The surface this nanobody covers on a CarD family transcriptional regulator from Myxococcota is mostly helical, with hydrophobic side chains lying among charged and polar ones. The structures and effects described here all come from computation, not measurement, and real binding may differ.

Target sequence: MLRVLGKDMTLMVPMSNADSVGLRNLITNEQVEEVYEVLRKRGEKISTATWNRRHREYMDKIRTGSLAKIATVLRDLYLLRGDKDLSYGERNMLETARALLIQELALVKEKTEDEVEKEIEAMFT

Starting nanobody: QVQLQESGGGLVQAGGSLRLSCAAAGRTSFINAMGWFRQAPGKEREFVGTMSWDDGSTYYADSVKGRFIISRDNAKNTVYLQMNSLKPEDTAVYYCAARAVNLELVRLLIYWGQGTQVTVSS

This is the structural model for those sequences.
């Protein structure tokens, strides 16, 4: 169990699943399906905005903690990776969005992170 | 890297009201939800209610619905718990919790306050 305590640099995560589930009471199996619908969506235009603008927009979505918004970041970057080699910044953003999403989905779905990662990667092969 | 401080606990008569506050400090811009838990002596910590920072939506445990109201200030760095129609069974230590993104660890983490005592006398 990872622990978080502010100034003393100890990180604390809830010691029980009930505490974690309580703060995620707004996340249901229906919301998990919404995330997967976002990941499956195709046909949206790929943004032509500069990296600085896209980075700001992606970070704003990540700050919300919304899995659906994090999924849009991940989808955008996965699809872009199919069209070109990603820059260092783009790869770092992709990995950040992926890690956040996999960890949360694994908790909600009661699966391993490896299982969830494979599900998501299969959507983009 | 989020610190939480509860306040407003105390002794109150059954049927009364009390308002708890929780002030967040540190990297508060990465907070995406805040909520309240409570723990009575000899019992497990139980969920009370939460508010999403994205849309302000709230969710409450059945035992407190209609009696407790979560709200926040305009700066979104303080959450409140208005407790009405208090009963002796509401006696507990009340903990504030915040869900936030930690980019150094690349995790969504829960941060906890130290707790504030609420005692409801008959």
């Amino acid at each position: 169990m990872l622990r978080v305590l502010g100034k003393d640099m100890t990180l604390m995560v809830p010691m029980s699943n009930a505490d974690s589930v309580g703060l995620r009471n707004l996340i249901t199996n229906e919301q998990v399906e919404e995330v997967y619908e976002v990941l499956r969506k195709r046909g949206e235009k790929i943004s032509t905005a500069t990296w600085n603008r896209r980075h700001r927009e992606y970070m704003d979505k990540i700050r919300t903690g919304s899995l659906a918004k994090i999924a849009t970041v991940l989808r955008d970057l996965y699809l872009l990776r199919g069209d070109k080699d990603l820059s260092y910044g783009e790869r770092n953003m992709l990995e950040t969005a992926r890690a956040l999403l996999i960890q949360e989905l694994a908790l909600v779905k009661e699966k391993t992170e490896d299982e969830v990662e494979k599900e998501i990667e299969a959507m983009f092969t | 890297q989020v610190q939480l401080q509860e306040s407003g606990g105390g002794l109150v008569q059954a049927g009364g009201s009390l308002r708890l506050s929780c002030a967040a400090a540190g990297r508060t811009s990465f907070i995406n939800a805040m909520g309240w838990f409570r723990q009575a002596p000899g019992k497990e910590r139980e969920f009370v209610g939460t508010m999403s920072w994205d849309d302000g939506s709230t969710y409450y445990a059945d035992s407190v619905k209609g009696r407790f109201i979560i709200s926040r200030d305009n700066a979104k760095n303080t959450v409140y718990l208005q407790m009405n129609s208090l009963k002796p069974e509401d006696t507990a230590v009340y903990y504030c919790a915040a869900r936030a993104v930690n980019l150094e660890l690349v995790r969504l983490l829960i941060y906890w306050g130290q707790g504030t005592q609420v005692t409801v006398s008959s």

Residues are numbered sequentially along each chain, without an antibody numbering scheme. All mutations are in the binder, and each mutant is built from and compared with the best design so far, initially the starting nanobody.

Q: Does the Asp54Ser/Leu109Phe mutant represent an improvement in binding?

A: No, a large regression is predicted. Binder Asp54, in CDR2, forms a salt bridge with target Lys69 that neutral serine cannot keep, while Leu109, in CDR3, has no consistent contact. The mutant cannot be placed reliably on the target, so the lost charge is only a plausible cause.

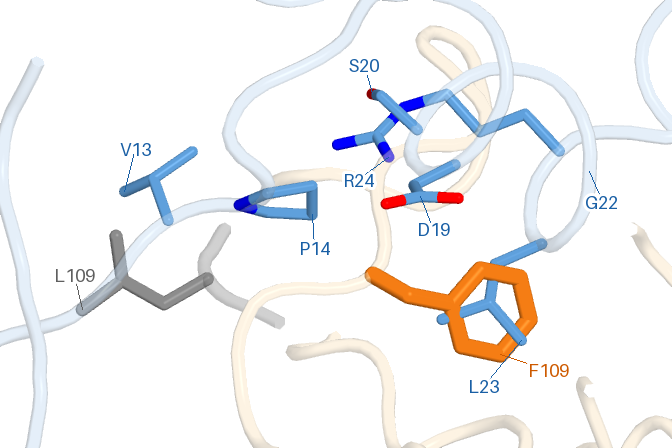
Leu109Phe overlaid on the earlier pose, with the old side chain gray, the new one orange, and target residues including Asp19, Leu23 and Arg24 blue. Only one of the repeated predictions is pictured each time, with dashes for its possible hydrogen bonds; only those that persist from model to model count as bonds in the text.

Q: Is Phe30Tyr/Thr50Asp/Arg99Gln likely to strengthen binding?

A: No, it is expected to weaken it. In CDR3, Arg99 hydrogen-bonds to the backbone of target Gly65 and pairs with target Glu104. The shorter, neutral glutamine instead rests against target Leu23. As the binder shifts, its Tyr30 adds target Met59 to its contact with target Arg63, and its Asp50 hydrogen-bonds to the target's Leu23 backbone. These gains apparently fail to compensate.

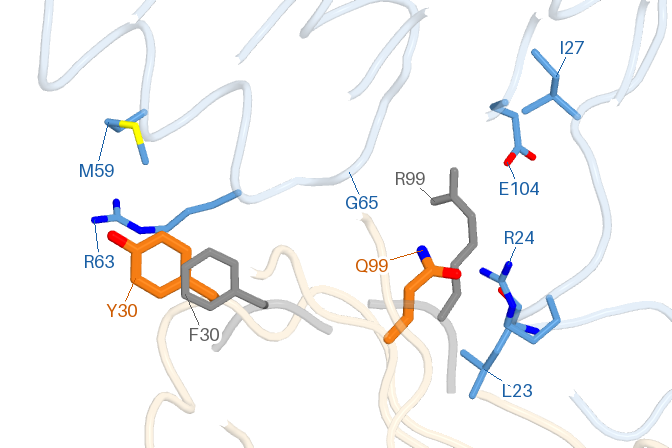
Arg99Gln and Phe30Tyr with target Leu23, Met59, Arg63, Gly65 and Glu104.

Q: What happens to binding if we go with Asp54Gly/Val101Ile/Arg107His?

A: Predicted binding gets weaker. In CDR3, Ile101 still meets target Leu100, and His107 preserves the hydrogen bond to target Gln103. Glycine, however, removes the salt bridge to target Lys69, which makes it the likeliest culprit.

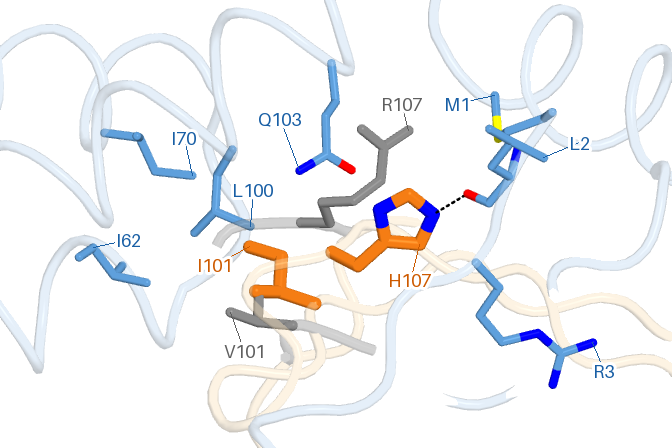
Arg107His and Val101Ile with target Ile62, Ile70, Leu100 and Gln103.

Q: Is complex formation favoured or disfavoured by Arg99Tyr/Arg107His/Leu109Val?

A: Strongly disfavoured, according to the prediction. No dependable arrangement emerges, so the new contacts are unknown. Binder His107 has already proved able to reach target Gln103, and binder Leu109 has no regular partner. Suspicion therefore falls on tyrosine, which lacks arginine's charge and flexibility for engaging target Gly65 and Glu104.

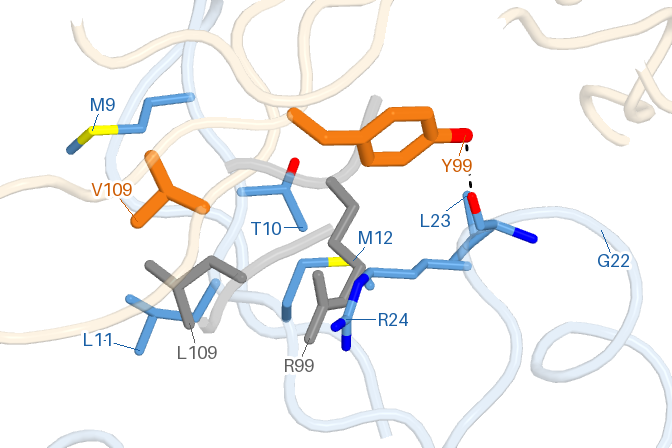
Arg99Tyr and Leu109Val with target Met12, Gly22, Leu23 and Arg24.

Q: Does Gly35Pro/Arg99Leu/Leu109Phe improve complementarity at the interface?

A: No, computed binding worsens sharply, and the binder's placement becomes uncertain. Leucine cannot reproduce the polar bonds of binder Arg99. Binder Gly35 and Leu109 have no stable contacts to lose, although proline might strain the fold at the end of CDR1.

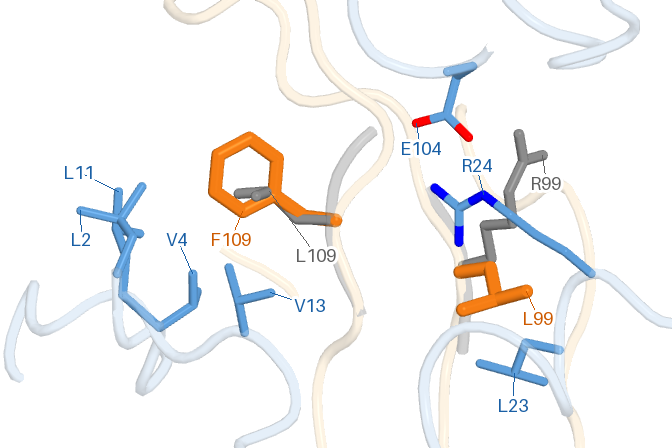
Arg99Leu and Leu109Phe overlaid on the earlier pose, with target Leu23, Arg24 and Glu104.

Q: Is Thr28Gly/Asp54Lys/Ile110Thr an improvement on the best design so far?

A: No, it is a predicted regression. Binder Lys54 puts a positive charge near target Lys69, probably turning attraction into repulsion. In CDR3, Thr110 gives up isoleucine's packing against target Leu23 and merely grazes target Leu11 and Met12. Binder position 28 stays out of contact, while the shifted binder's Asn32 leaves target Gly65.

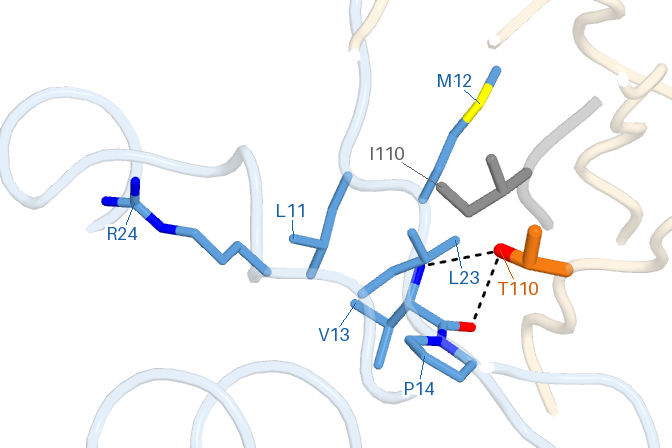
Ile110Thr with target Leu11, Met12, Leu23 and Arg24.

Q: Is Phe30Tyr/Arg99Trp/Ile110Thr likely to tighten binding?

A: No, it is expected to weaken it greatly, and no credible complex appears. Tyrosine at binder position 30 can keep the contact with target Arg63, as seen earlier. The likelier costs are replacing arginine's polar bonds with a bulky ring and offering target Leu23 a smaller, more polar partner.

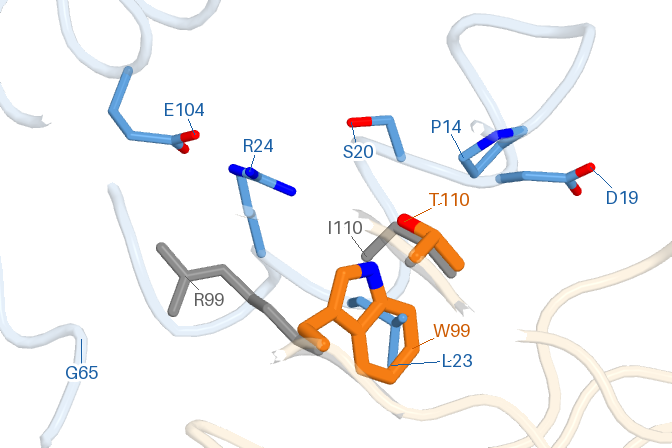
Arg99Trp and Ile110Thr overlaid on the earlier pose, with target Leu23, Gly65 and Glu104.

Q: What happens to binding with Val101Ile/Val106Pro?

A: It is predicted to improve, and both mutations are carried forward. Binder Ile101, one carbon larger than valine, reaches target Ile62 as well as Leu100. Binder Pro106 lies against target Thr96 and Ala99, giving up valine's contact with target Leu100 and its backbone hydrogen bond to target Gln103.

In the adjusted pose, binder Leu108 supplies a backbone bond to that glutamine, and binder Arg107 trades its own bond there for a salt bridge with target Glu113. Proline may stiffen CDR3 in a useful shape, but neither mutation is tested alone.

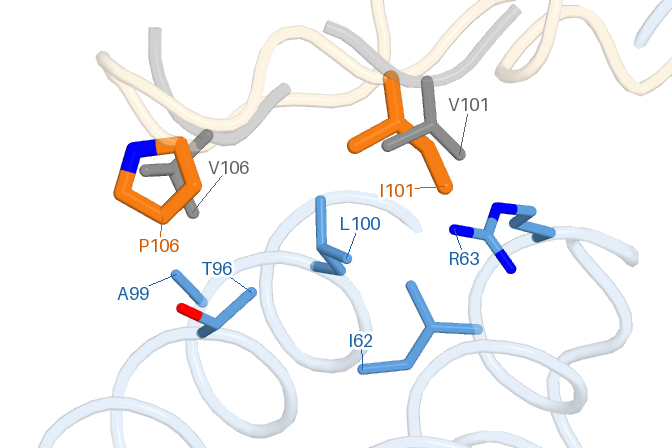
Val106Pro and Val101Ile with target Ile62, Thr96, Ala99 and Leu100.

Q: Does Pro106Phe/Ile110Thr favour or disfavour complex formation?

A: It heavily disfavours the modelled complex. Binder Phe106 keeps target Thr96 but loses Ala99, and lacks proline's backbone restraint. Binder Thr110 still touches target Leu23, though with less hydrophobic surface to offer. Either change could contribute.

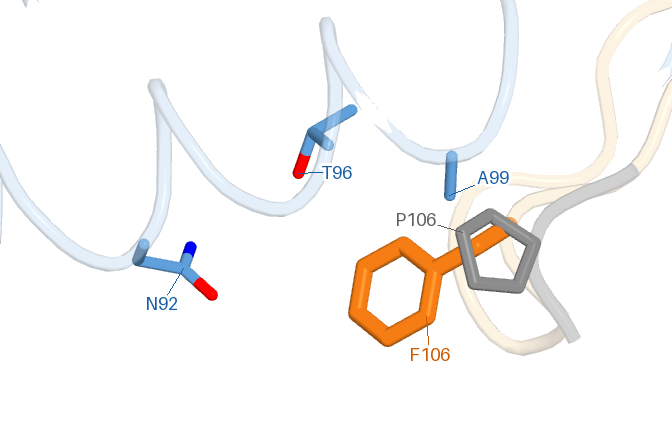
Pro106Phe with target Asn92, Thr96 and Ala99.

Q: Does Tyr59Thr/Ile101Trp/Ile110Tyr improve the fit to the target?

A: No, predicted binding is far worse. Binder Trp101 adds target Gly65 and Ile70 and hydrogen-bonds to the target's Ile62 backbone. Binder Tyr110 adds target Leu26 and a hydrogen bond to target Glu104. In CDR2, Thr59 loses tyrosine's contact with target Asn25. The contacts mostly grow, so they do not explain the drop.

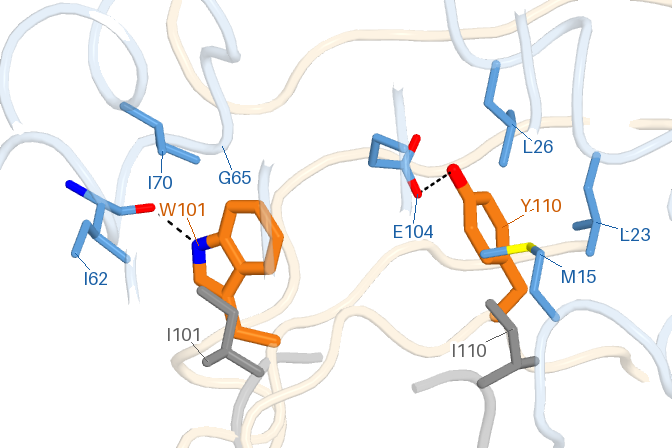
Ile101Trp and Ile110Tyr with target Leu23, Leu26, Ile62, Ile70 and Glu104.

Q: Does Thr50Ser/Leu103Val/Arg107Tyr represent a gain in binding?

A: No, a severe regression is computed, with no trustworthy pose. In the best design so far, binder Thr50 meets target Leu26 and binder Leu103 meets target Met59. Shortening both may loosen that packing, while tyrosine cannot sustain the salt bridge to target Glu113.

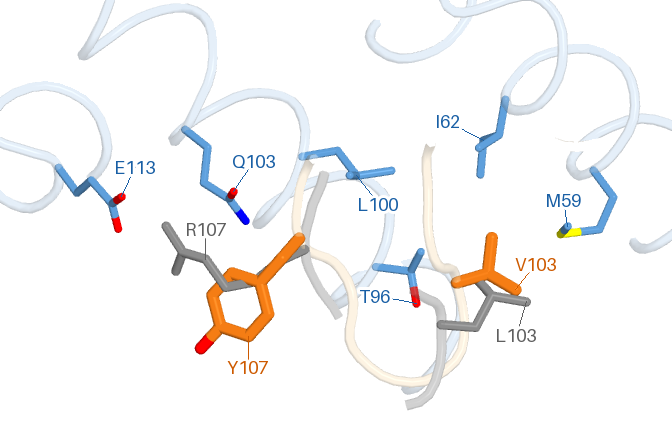
Arg107Tyr and Leu103Val with target Met59, Gln103 and Glu113.

Q: Is Tyr59Asp/Ile101Tyr/Leu103Phe likely to make binding stronger?

A: No, weaker binding is expected. Binder Tyr101 extends to target Gly65 and Ile70, and binder Phe103 touches target Ile62 as well as Met59. Binder Asp59 leaves target Asn25 and only brushes target Asn29. Again an aromatic at binder position 101 accompanies the loss of binder Tyr59 and a shifted pose, so their effects cannot be separated.

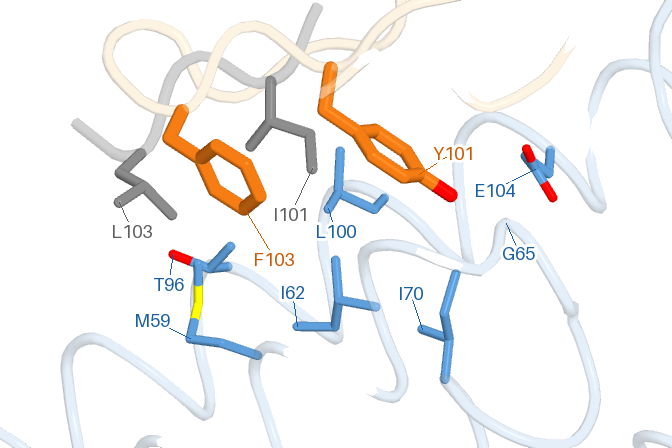
Ile101Tyr and Leu103Phe with target Met59, Ile62, Gly65, Ile70 and Leu100.

Q: What happens to binding if we make Ala33Met/Arg107Tyr?

A: It gets much weaker in the prediction. Binder Tyr107 loses the salt bridge to target Glu113 and only skims target Leu100 and Gln103. In CDR1, Met33 gains a contact with target Leu26, but the binder moves and its Ile101 leaves target Ile62. The lost arginine contacts, the added bulk of methionine, or both may be responsible.

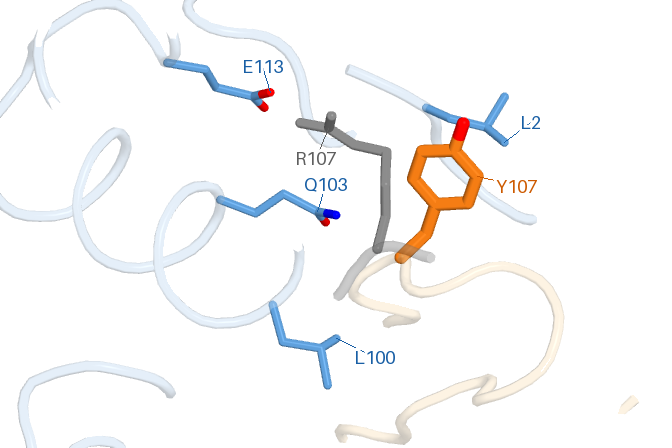
Arg107Tyr with target Leu100, Gln103 and Glu113.

Q: Is complex formation favoured or disfavoured by Thr28Ile/Glu104Asp/Leu108Phe?

A: Favoured, by prediction, and this mutant becomes the best design so far. In CDR3, Phe108 retains leucine's contact with target Glu104 and backbone bond to target Gln103, while spreading onto target Gly65 and Leu100. Binder Arg45 also gains a salt bridge with target Asp19. Binder positions 28 and 104 have no lasting contacts before or after, so the ring's broader packing is the probable, though unisolated, cause.

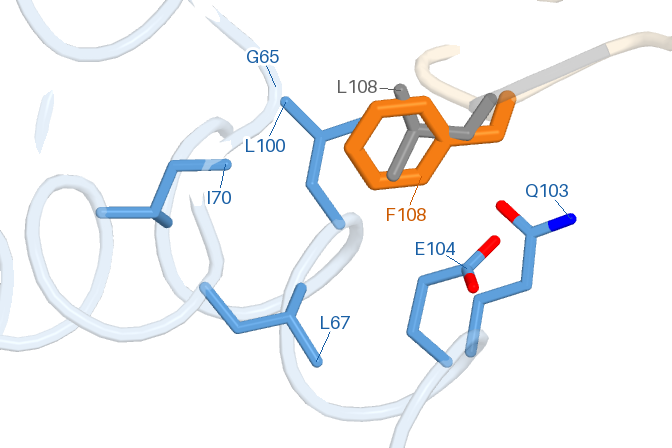
Leu108Phe with target Gly65, Leu67, Ile70, Leu100, Gln103 and Glu104.

Q: Does Thr50Met/Ser52Asn/Ala97Trp improve complementarity with the target?

A: Yes, modelled binding improves, and all three mutations are kept. In CDR2, Met50 settles against target Ile27, where threonine made only glancing contacts nearby, and position 52 stays uninvolved. At the base of CDR3, Trp97 covers target Leu23 and Ile27, whereas alanine reached only the leucine. Together the larger side chains probably bury this hydrophobic patch more fully. The gain comes even though binder Arg99 loses its salt bridge to target Glu104.

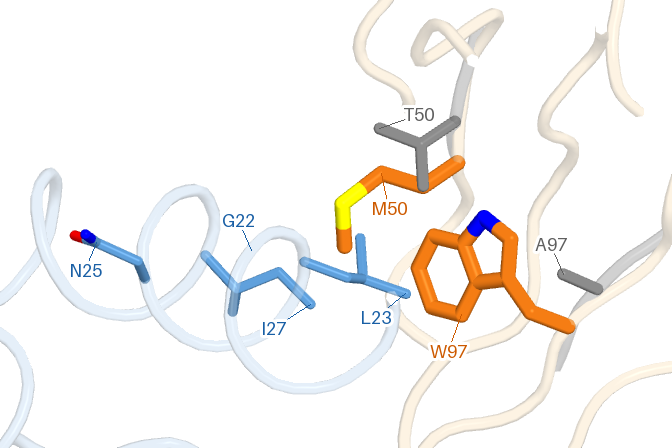
Ala97Trp and Thr50Met with target Gly22, Leu23, Asn25 and Ile27.

Q: Does Arg99Ile/Ile110Asp/Tyr111Trp represent an improvement in binding?

A: No, the prediction is a steep regression with no settled binding mode. Isoleucine cannot replace binder Arg99's hydrogen bond to target Gly65. Aspartate would put a charge where binder Ile110 nestles against target Ser20, Leu23 and Arg24, and burying it is probably costly. Binder Tyr111 has no persistent contact to lose.

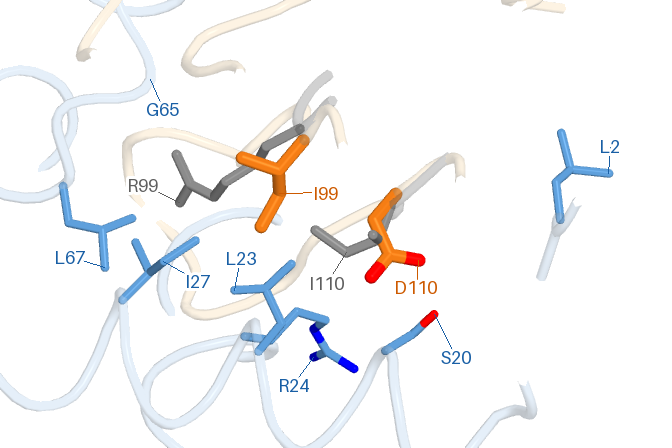
Ile110Asp and Arg99Ile overlaid on the earlier pose, with target Ser20, Leu23, Arg24, Ile27 and Gly65.

Q: Is Arg99Gln/Tyr111Asn likely to strengthen binding?

A: No, it is predicted to weaken it. Binder Gln99 keeps neither arginine's packing against target Ile27 nor its bond to target Gly65, and binder Arg45 slips away from target Val13 and Met15. Binder position 111 engages the target in neither form, which points to arginine's reach, although an indirect role for the tyrosine remains possible.

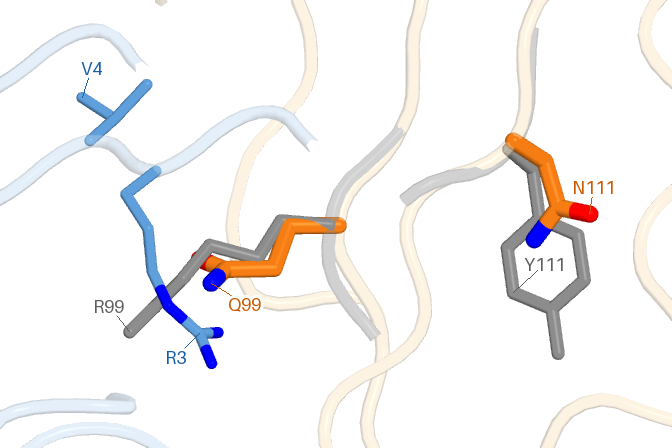
Arg99Gln and Tyr111Asn, with the earlier binder overlaid on the new pose and target Arg3 and Val4 shown.

Q: What happens to binding if we go with Asp54Lys/Phe108Leu/Ile110Thr?

A: Computed binding gets far weaker, and the complex is too uncertain to inspect. Lysine would face the like charge of target Lys69. Leucine would offer less surface where binder Phe108 meets target Leu67, Ile70 and Leu100, and threonine would cover target Leu23 less well. All three may contribute.

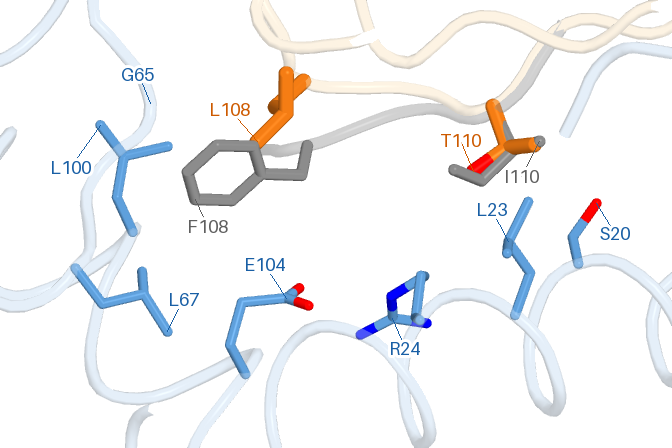
Phe108Leu and Ile110Thr overlaid on the earlier pose, with target Leu23, Gly65, Leu67 and Leu100.

The best design overall carries Thr28Ile/Thr50Met/Ser52Asn/Ala97Trp/Val101Ile/Glu104Asp/Val106Pro/Leu108Phe. Its interface is confidently modelled, and its predicted binding is far better than that of the starting nanobody.

Final sequence: QVQLQESGGGLVQAGGSLRLSCAAAGRISFINAMGWFRQAPGKEREFVGMMNWDDGSTYYADSVKGRFIISRDNAKNTVYLQMNSLKPEDTAVYYCWARAINLDLPRFLIYWGQGTQVTVSS

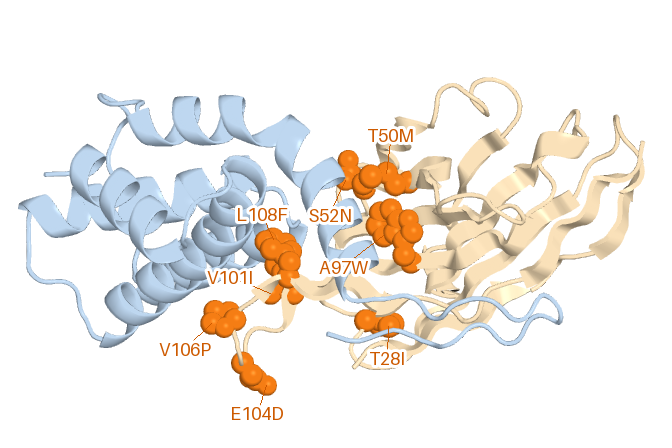
The final complex, with the target pale blue, the binder pale orange and side chains that differ from the start as orange spheres.

Against this target, the predictions favour a binder that covers two hydrophobic patches. Target Leu23 and Ile27 suit sizeable nonpolar partners, here binder Met50, Trp97 and Ile110, supported by framework Phe37, Phe47 and Trp112. The patch around target Ile62, Leu67, Ile70 and Leu100 suits an aliphatic binder Ile101 and an aromatic Phe108. Beside it, binder Leu103 meets target Met59, and the compact binder Pro106 meets target Thr96 and Ala99.

Around that packing, the predictions favour matched polar groups: binder Asp54 opposite target Lys69, binder Arg99 reaching the target's Gly65 backbone, binder Arg107 at target Gln103, and binder Arg45 at target Asp19. Because the mutations come in groups, these individual preferences are inferences. The changes to avoid in the binder are those that recur in mutants predicted to bind worse: replacing Asp54, Tyr59, Arg99, Arg107, Leu109 or Ile110, or placing an aromatic ring at position 101, even when it adds contacts.